# Substitutions in a nanobody modelled against a Nocardia LuxR family protein

The surface covered by the binder comprised parts of two helices and the loops near either end of the target chain. The target was a regulatory LuxR family protein from Nocardia, possibly a single domain of it, and the binder was a 125-residue nanobody. All structures and binding outcomes described here were computational estimates, and none was measured.

Target sequence: MSVDSISLDRVDSQVLAQLCSGVKDETAAREMDVSVRTYRRYVARILRILNAKSRFQAGIKVAELGLVDIG

Starting nanobody sequence: QVQLQESGGGTVQPGGSLKLSCSAAPEITSRVNGMGWFRQAPGQEREFVAGILLHFGKTYYADSVKGRFTISRDNAMNAVYLQMNSVKAEDTAVYYCAASSRLTPLISEEVYDYWGQGTQVTVSS

Predicted starting complex, target first:
């Protein structure tokens, strides 16, 4: 396999999917039954895992990997 | 060690429908990010049929089944289904469930870490 894949556990995969869906942080946190502060901490962890400087860069990496449809 | 369990195989007439199910054992569910279906007819290489990224919801289909088959997932994301409609003789094969720990396009065998034992689908006139 090429280096074009990500290995995340289920919780981190859920957070990344929520982030890429375009919902507000408050909505994503509610759907995961966590506080907004906790959700944002999870997002920061995922940015570090992806070596992304921002949510925007994380979204670009996800799109480059073909994990979402660019509409 | 049975980590993926297929069910729903059987005999169906051309133009008919059949629904396959696959459940992931609890031991692997935290590691599974995607699931899919492959098939192998006698004397043929195993080929990709359909896949789904469990949390992202993105689906992938082989061209030969687009518009006829639909992959879906249960709410707990521990099982996937393959709804097979408008079946043809060429769909006769052993269907294998597979699961991947990776977030990646789910279209090739190399990205899947877990494999079921297969369930036979026979399309017979």
């Amino acid at each position: 396999m090429s280096v074009d894949s990500i290995s995340l556990d289920r919780v981190d995969s859920q957070v990344l999917a929520q982030l890429c869906s375009g919902v507000k942080d408050e909505t994503a946190a509610r759907e995961m039954d966590v506080s907004v502060r906790t959700y944002r901490r999870y997002v920061a962890r995922i940015l570090r895992i992806l070596n992304a400087k921002s949510r925007f860069q994380a979204g670009i990496k996800v799109a480059e990997l073909g994990l979402v449809d660019i509409g | 060690q049975v980590q993926l369990q297929e069910s729903g195989g059987g005999t169906v007439q051309p133009g008919g429908s059949l629904k396959l199910s696959c459940s992931a054992a609890p031991e692997i569910t935290s590691r599974v990010n995607g699931m899919g279906w492959f098939r192998q007819a006698p004397g043929q290489e195993r080929e990709f049929v359909a896949g789904i990224l469990l949390h992202f919801g993105k689906t992938y289909y082989a061209d030969s089944v687009k518009g006829r088959f639909t992959i879906s997932r249960d709410n707990a994301m521990n099982a996937v289904y393959l709804q097979m409609n408008s079946v043809k003789a060429e769909d006769t094969a052993v269907y294998y469930c597979a699961a991947s720990s990776r977030l990646t396009p789910l279209i090739s065998e190399e990205v899947y870490d877990y494999w079921g034992q297969g369930t036979q689908v026979t399309v017979s006139s």

Residues are numbered sequentially along each chain, without an antibody numbering scheme. Initially, the nanobody's CDR1 hydrogen-bonded to target L8, R10 and S13. CDR2 spanned the helical face around target A17 and the loop from G66 to D69, while CDR3 ran alongside target S5 to L8. Each trial altered the incumbent, the best design up to that point, and was compared with it.

## 1. H55Q and K58R

The variant carrying H55Q and K58R, both in CDR2, was predicted to associate with the target more readily than the starting design. Glutamine kept the histidine's packing against target S13 and Q14 but left R10. Arginine lay against target L67, V68 and D69, without the lysine's G66 contact or its salt bridge to D69. Its broad guanidinium group may have suited this loop, although the contacts did not explain the gain and neither substitution was isolated. Both were carried forward.

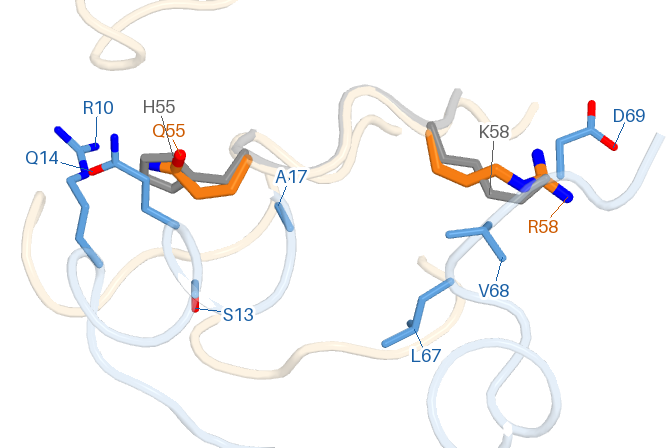
Binder substitutions H55Q and K58R near target R10, S13, Q14 and L67 to D69, with old side chains in gray, new ones in orange and target residues in blue. Throughout, dashed lines are the polar contacts of just the one model drawn; the discussion ignores those that don't recur across predictions.

## 2. L54F and T104M

With L54F in CDR2 and T104M in CDR3, predicted binding dropped. Position 54 only grazed target R10 with either side chain. Binder T104 had hydrogen-bonded to the backbone of target D4 and packed against S5, whereas methionine, which lacks a hydroxyl, made only glancing contacts. A backbone bond to target R10 also shifted from binder S30 to V32. The loss of threonine was a plausible cause, and the pair was discarded.

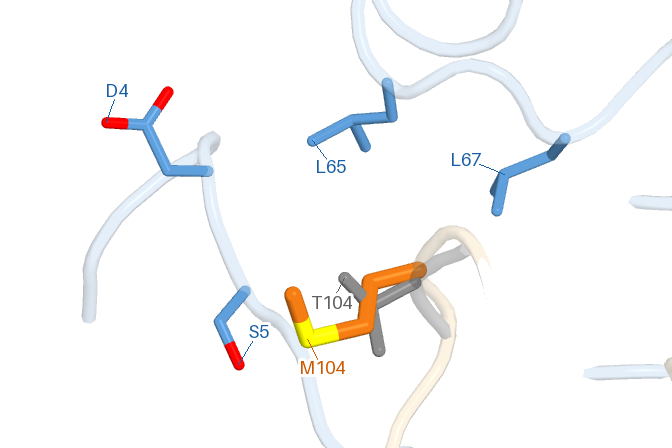
Binder T104M beside target D4, S5, L65 and L67.

## 3. Q55H and T104G

The predicted effect of Q55H with T104G was weaker binding. The restored histidine regained target R10, but glycine gave up the bond to target D4 and the packing on S5, and binder P105 drew away from target L65 and G66. This again suggested a role for threonine, although the reversion at 55 could have contributed. The incumbent stood.

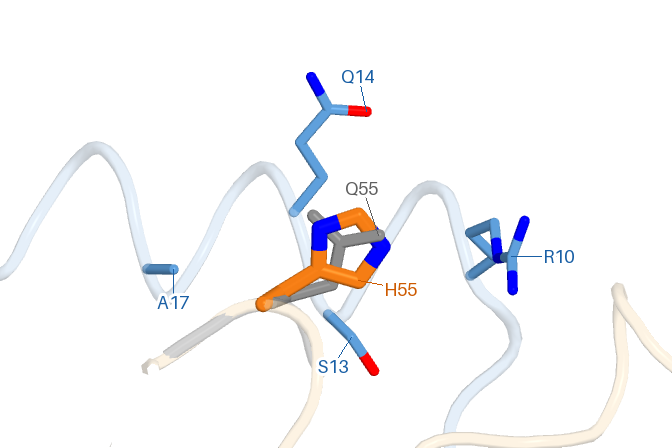
Binder Q55H beside target R10, S13, Q14 and A17.

## 4. Y60F and S101N

Y60F in CDR2, combined with S101N in CDR3, gave a computed gain in affinity. Removing the tyrosine hydroxyl cost a hydrogen bond to the backbone of target G66, and binder P105 lost its packing on target L65. However, N101 formed a backbone hydrogen bond to target S7, which serine had only brushed. Better anchoring of CDR3 may have outweighed the losses, though the two effects could not be separated. This variant became the incumbent.

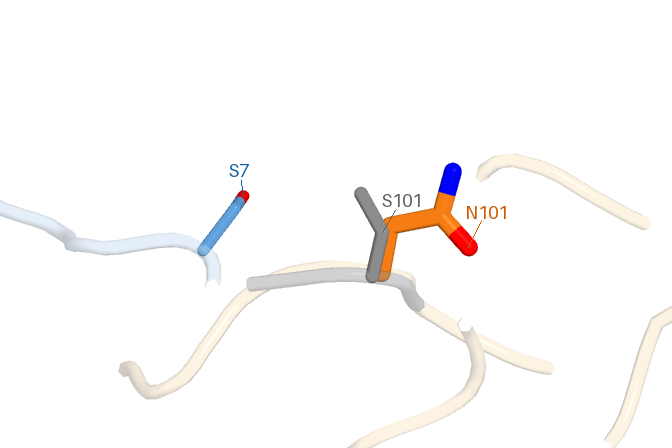
Binder S101N beside target S7.

## 5. L103R

The L103R variant, altered in CDR3, was predicted to associate far less readily than the incumbent. Leucine had paired its backbone with that of target I6 and packed against I6, L8 and L67. With arginine, no reliable bound arrangement emerged, probably because these hydrocarbon side chains offered nothing to compensate a buried charge. Leucine was retained.

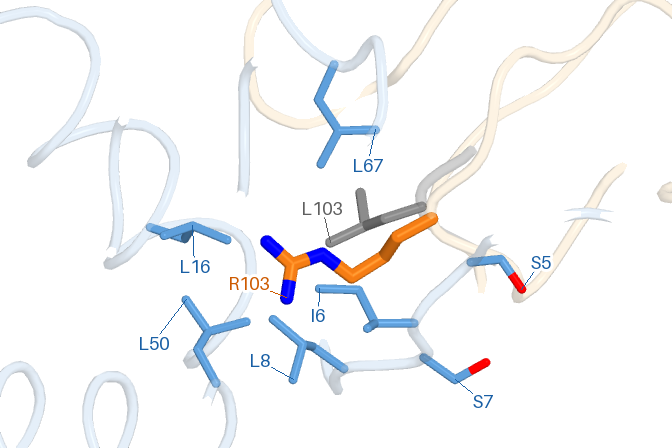
Binder L103R, overlaid on the earlier design's pose, among target I6, L8, L16, L50 and L67.

## 6. F56I

Modelled binding fell with F56I in CDR2. The phenylalanine ring had reached across target L16, A17, C20, V62, L67 and V68, while isoleucine reached only A17 and L67. Binder T104 also lost its packing on target S5. Hydrophobicity alone appeared insufficient, since the shorter, branched side chain left much of this patch uncovered. The substitution was rejected.

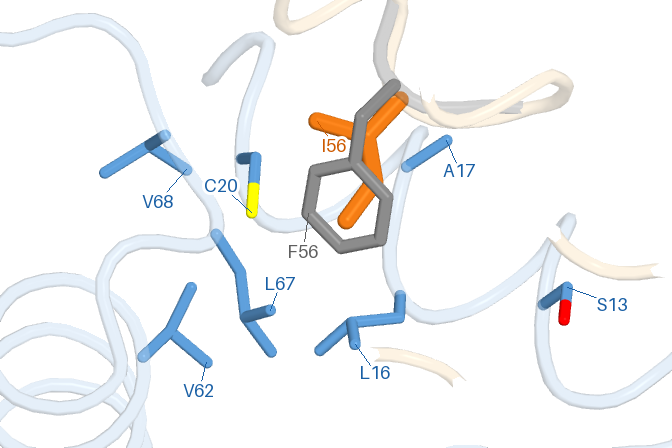
Binder F56I against target L16, A17, C20, V62, L67 and V68.

## 7. N33S and F56N

N33S in CDR1, together with F56N, was expected to weaken binding greatly. The variant could not be placed on the target with confidence. Binder N33 had hydrogen-bonded to target S13 and the L8 backbone, a span that serine may have been too short to bridge, and a polar amide at 56 was a poor match for the nonpolar patch. Either change could have been responsible, and neither was kept.

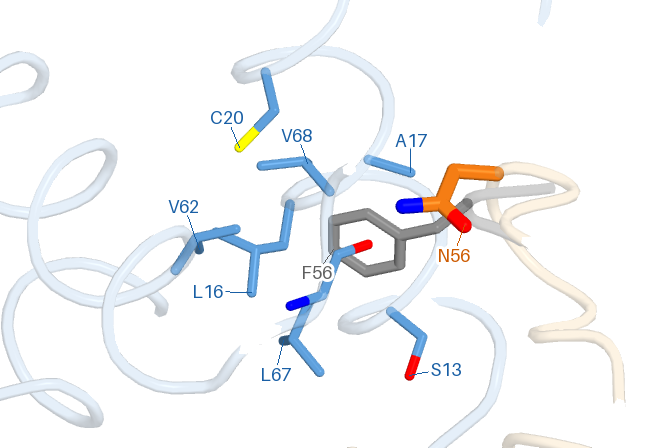
Binder F56N, overlaid on the earlier design's pose, near target L16, A17, C20 and L67.

## 8. R102Y and T104I

The CDR3 pair R102Y and T104I produced a predicted loss in affinity. Tyrosine lay against target S7, where arginine had packed on S5. Isoleucine, branched like threonine, preserved the S5 contact but not the hydrogen bond to target D4, while binder P105 regained target L65. Every replacement of T104 had thus lost that bond and fared worse, though always alongside another substitution. The incumbent was unchanged.

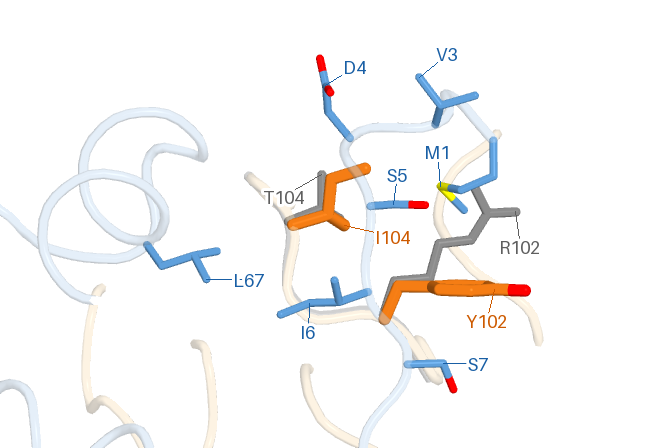
Binder R102Y and T104I along target V3 to S7.

## 9. P105R

The variant with P105R in CDR3 was computed to associate more readily than the incumbent. Proline had made only marginal contact with target L65 and G66, whereas arginine packed against G66, although binder F56 lost contact with target V62. The longer, flexible side chain may have reached the loop more easily, or removing proline may have relaxed the backbone. The gain belonged to this substitution alone, and it was carried forward.

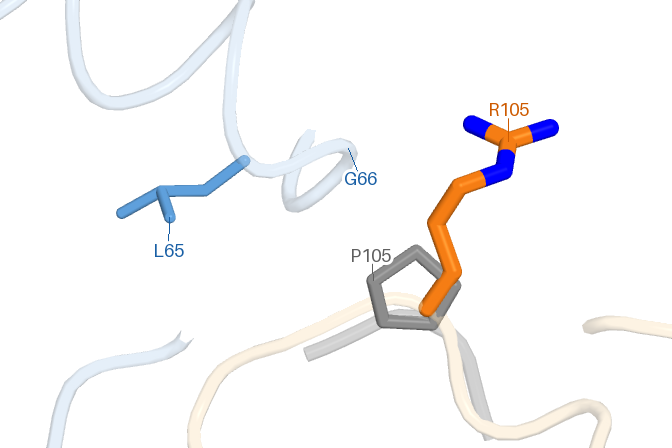
Binder P105R beside target L65 and G66.

## 10. L53H and N101I

Given L53H in CDR2 and N101I, predicted binding dropped steeply. Histidine still packed on target L67, but was a more polar partner for it than leucine. Isoleucine lost the backbone hydrogen bond to target S7, perhaps because its branching disturbed the loop. Binder F56 recovered target V62 and R105 formed a backbone bond with target L65, yet these additions evidently did not compensate. Both substitutions were discarded.

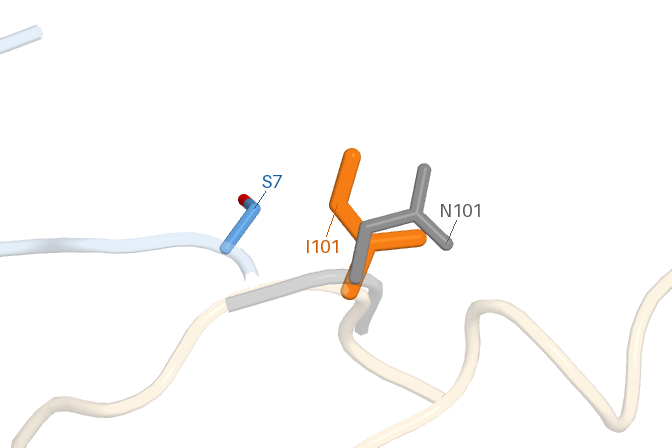
Binder N101I beside target S7.

## 11. F56S and N101Y

The computed effect of F56S with N101Y was much weaker binding. No dependable pose was obtained. Serine presumably left the nonpolar patch around target L16 and C20 uncovered, while a bulky tyrosine may have disrupted the bond to target S7. Their shares in the loss were unresolved, and the incumbent remained.

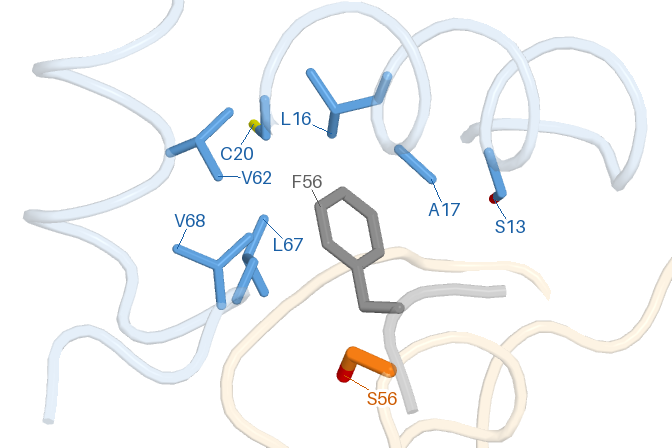
Binder F56S with target L16, A17, C20, V62, L67 and V68.

## 12. T29E and L103F

T29E in CDR1, combined with L103F, gave a large computed loss in affinity. Both positions kept their backbone bonds, to target R10 and I6 respectively. F103 still packed on target L8 and L67, but left the I6 side chain and extended to L16 and V62. Meanwhile, binder F56 lost target L67, R58 lost a bond to the target V68 backbone, and framework A76 lost one to target R10. The larger ring may have crowded CDR2, and the variant was rejected.

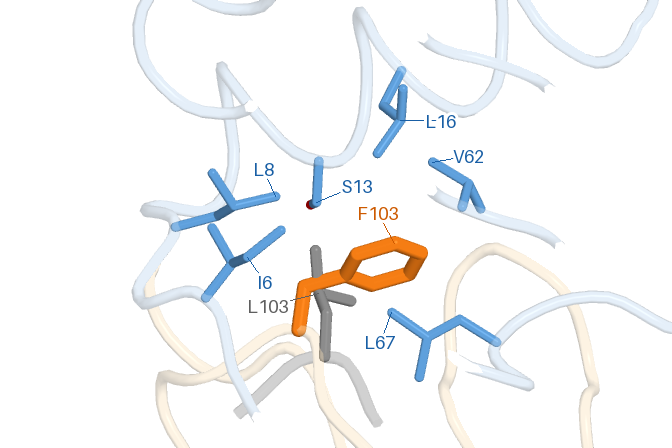
Binder L103F among target I6, L8, L16, V62 and L67.

## 13. T29E and R58K

The variant with T29E and R58K was predicted to associate less readily than the incumbent. In the incumbent, R58 hydrogen-bonded to the backbone of target G66 and V68. Lysine lost these bonds but restored the salt bridge to target D69, and binder F56 regained target V62. Arginine's wider array of donors therefore seemed more useful than the ion pair. However, T29E may have contributed: it kept its own bond to target R10, but binder A76 again lost its bond there. Neither change was kept.

The milder decline here also suggested that L103F had contributed to the preceding result.

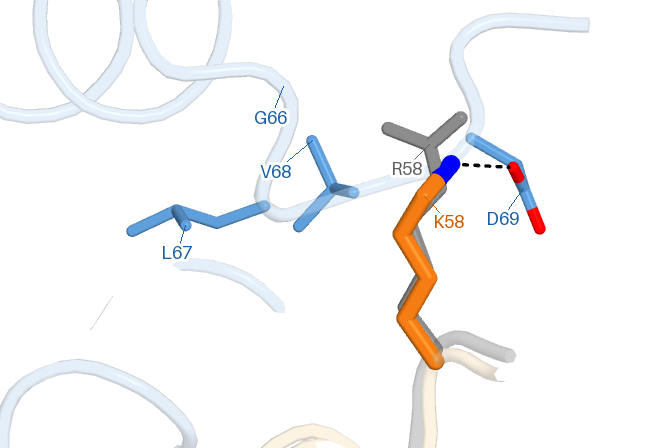
Binder R58K against target G66, L67, V68 and D69.

## 14. N33A and R102G

Modelled binding fell sharply with N33A and R102G. Alanine could not reproduce the hydrogen bonds to target L8 and S13 and made no stable contact. Glycine scarcely reached target S5, and neighbouring binder N101 lost its bond to target S7, perhaps through added loop flexibility. Binder F56 recovered target V62, but both CDR1 and CDR3 had lost anchoring. The pair was discarded.

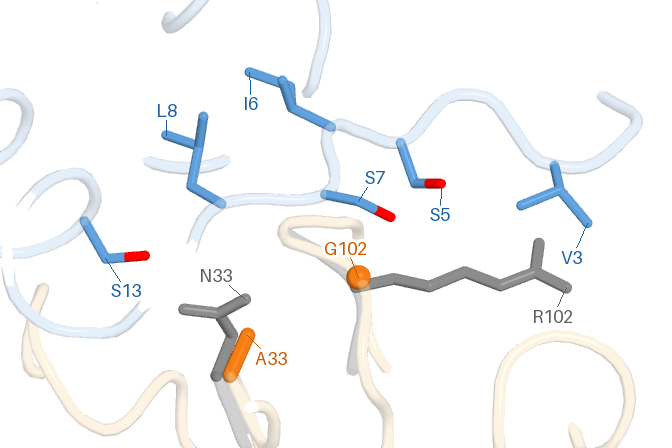
Binder N33A and R102G near target S5 to L8 and S13.

## 15. F56M and N101Y

F56M with N101Y was expected to make binding much weaker. Methionine preserved most of the ring's contacts, losing only target V68. Tyrosine forfeited the backbone bond to target S7, and framework N78 lost a hydrogen bond to target R10. The survival of a pose, unlike with F56S and N101Y, suggested that nonpolar bulk at 56 helped to seat the binder. The decline could have arisen at either position, and the incumbent stood.

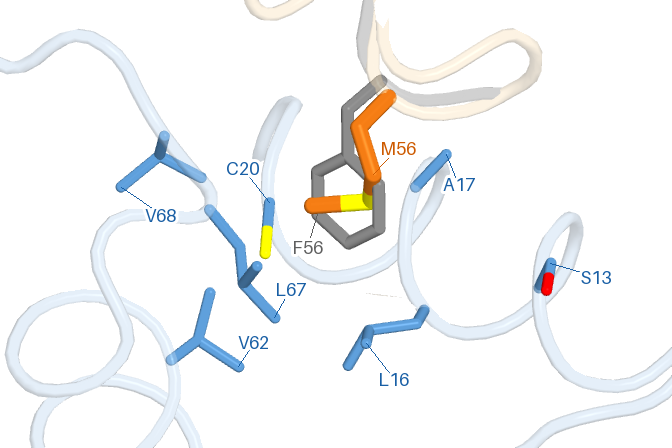
Binder F56M against target L16, A17, C20, L67 and V68.

## 16. F56W

F56W brought a large predicted loss in affinity. Although tryptophan is also aromatic, the variant had no credible bound pose. Its larger indole probably exceeded the space between the target helix bearing A17 and the loop bearing L67. Phenylalanine was retained.

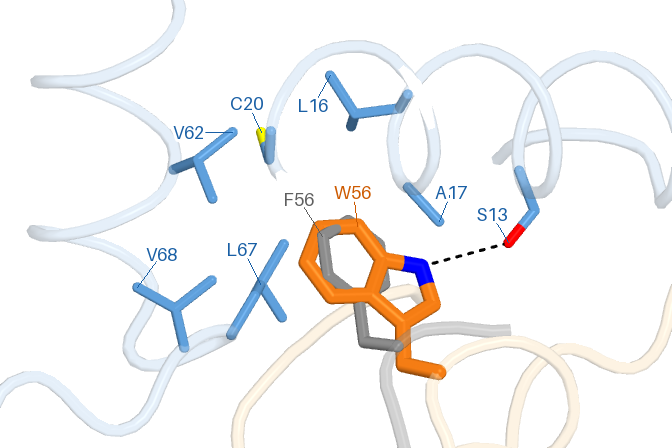
Binder F56W with target L16, A17, C20, V62, L67 and V68.

## The resulting design and the target's preferences

The best design overall arose in trial 9 and carried H55Q, K58R, Y60F, S101N and P105R. It had a confidently modelled interface and was predicted to bind far better than the starting nanobody.

Final nanobody sequence: QVQLQESGGGTVQPGGSLKLSCSAAPEITSRVNGMGWFRQAPGQEREFVAGILLQFGRTFYADSVKGRFTISRDNAMNAVYLQMNSVKAEDTAVYYCAASNRLTRLISEEVYDYWGQGTQVTVSS

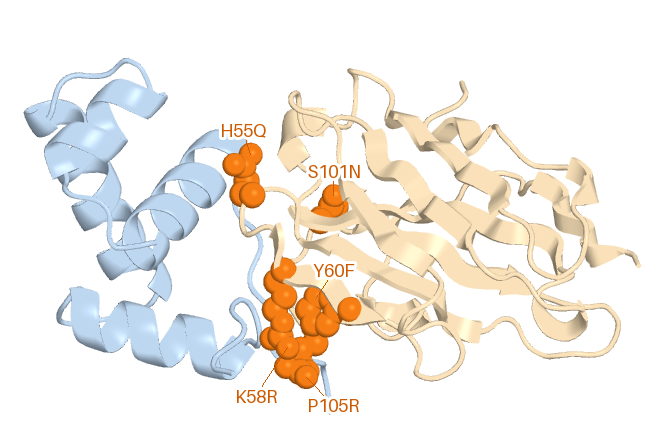
The complete final complex, with the target in pale blue, the binder in pale orange and side chains differing from the start as orange spheres.

The predictions favored a closely fitted hydrophobic centre: phenylalanine at binder position 56, over target L16, A17, C20, L67 and V68, and leucine at 103, against target I6, L8 and L67. Single substitutions argued against isoleucine or tryptophan at 56 and against arginine at 103, and supported arginine over proline at 105, beside target G66.

Around this centre, on the weaker evidence of paired substitutions, the predictions favored side chains compatible with hydrogen bonding to the target backbone. These were asparagine at binder 33 for target L8 (and also S13), arginine at 58 for G66 and V68, asparagine at 101 for S7, and threonine at 104 for D4. Leucine at 53, glutamine at 55 and arginine at 102 completed the preferred surface, while CDR1 and framework residues 76 to 78 held target R10. The models disfavored variants with polar residues at the centre, bulky ones at 101 or shortened ones at 33, and extra contacts elsewhere did not make up for disturbing these anchors.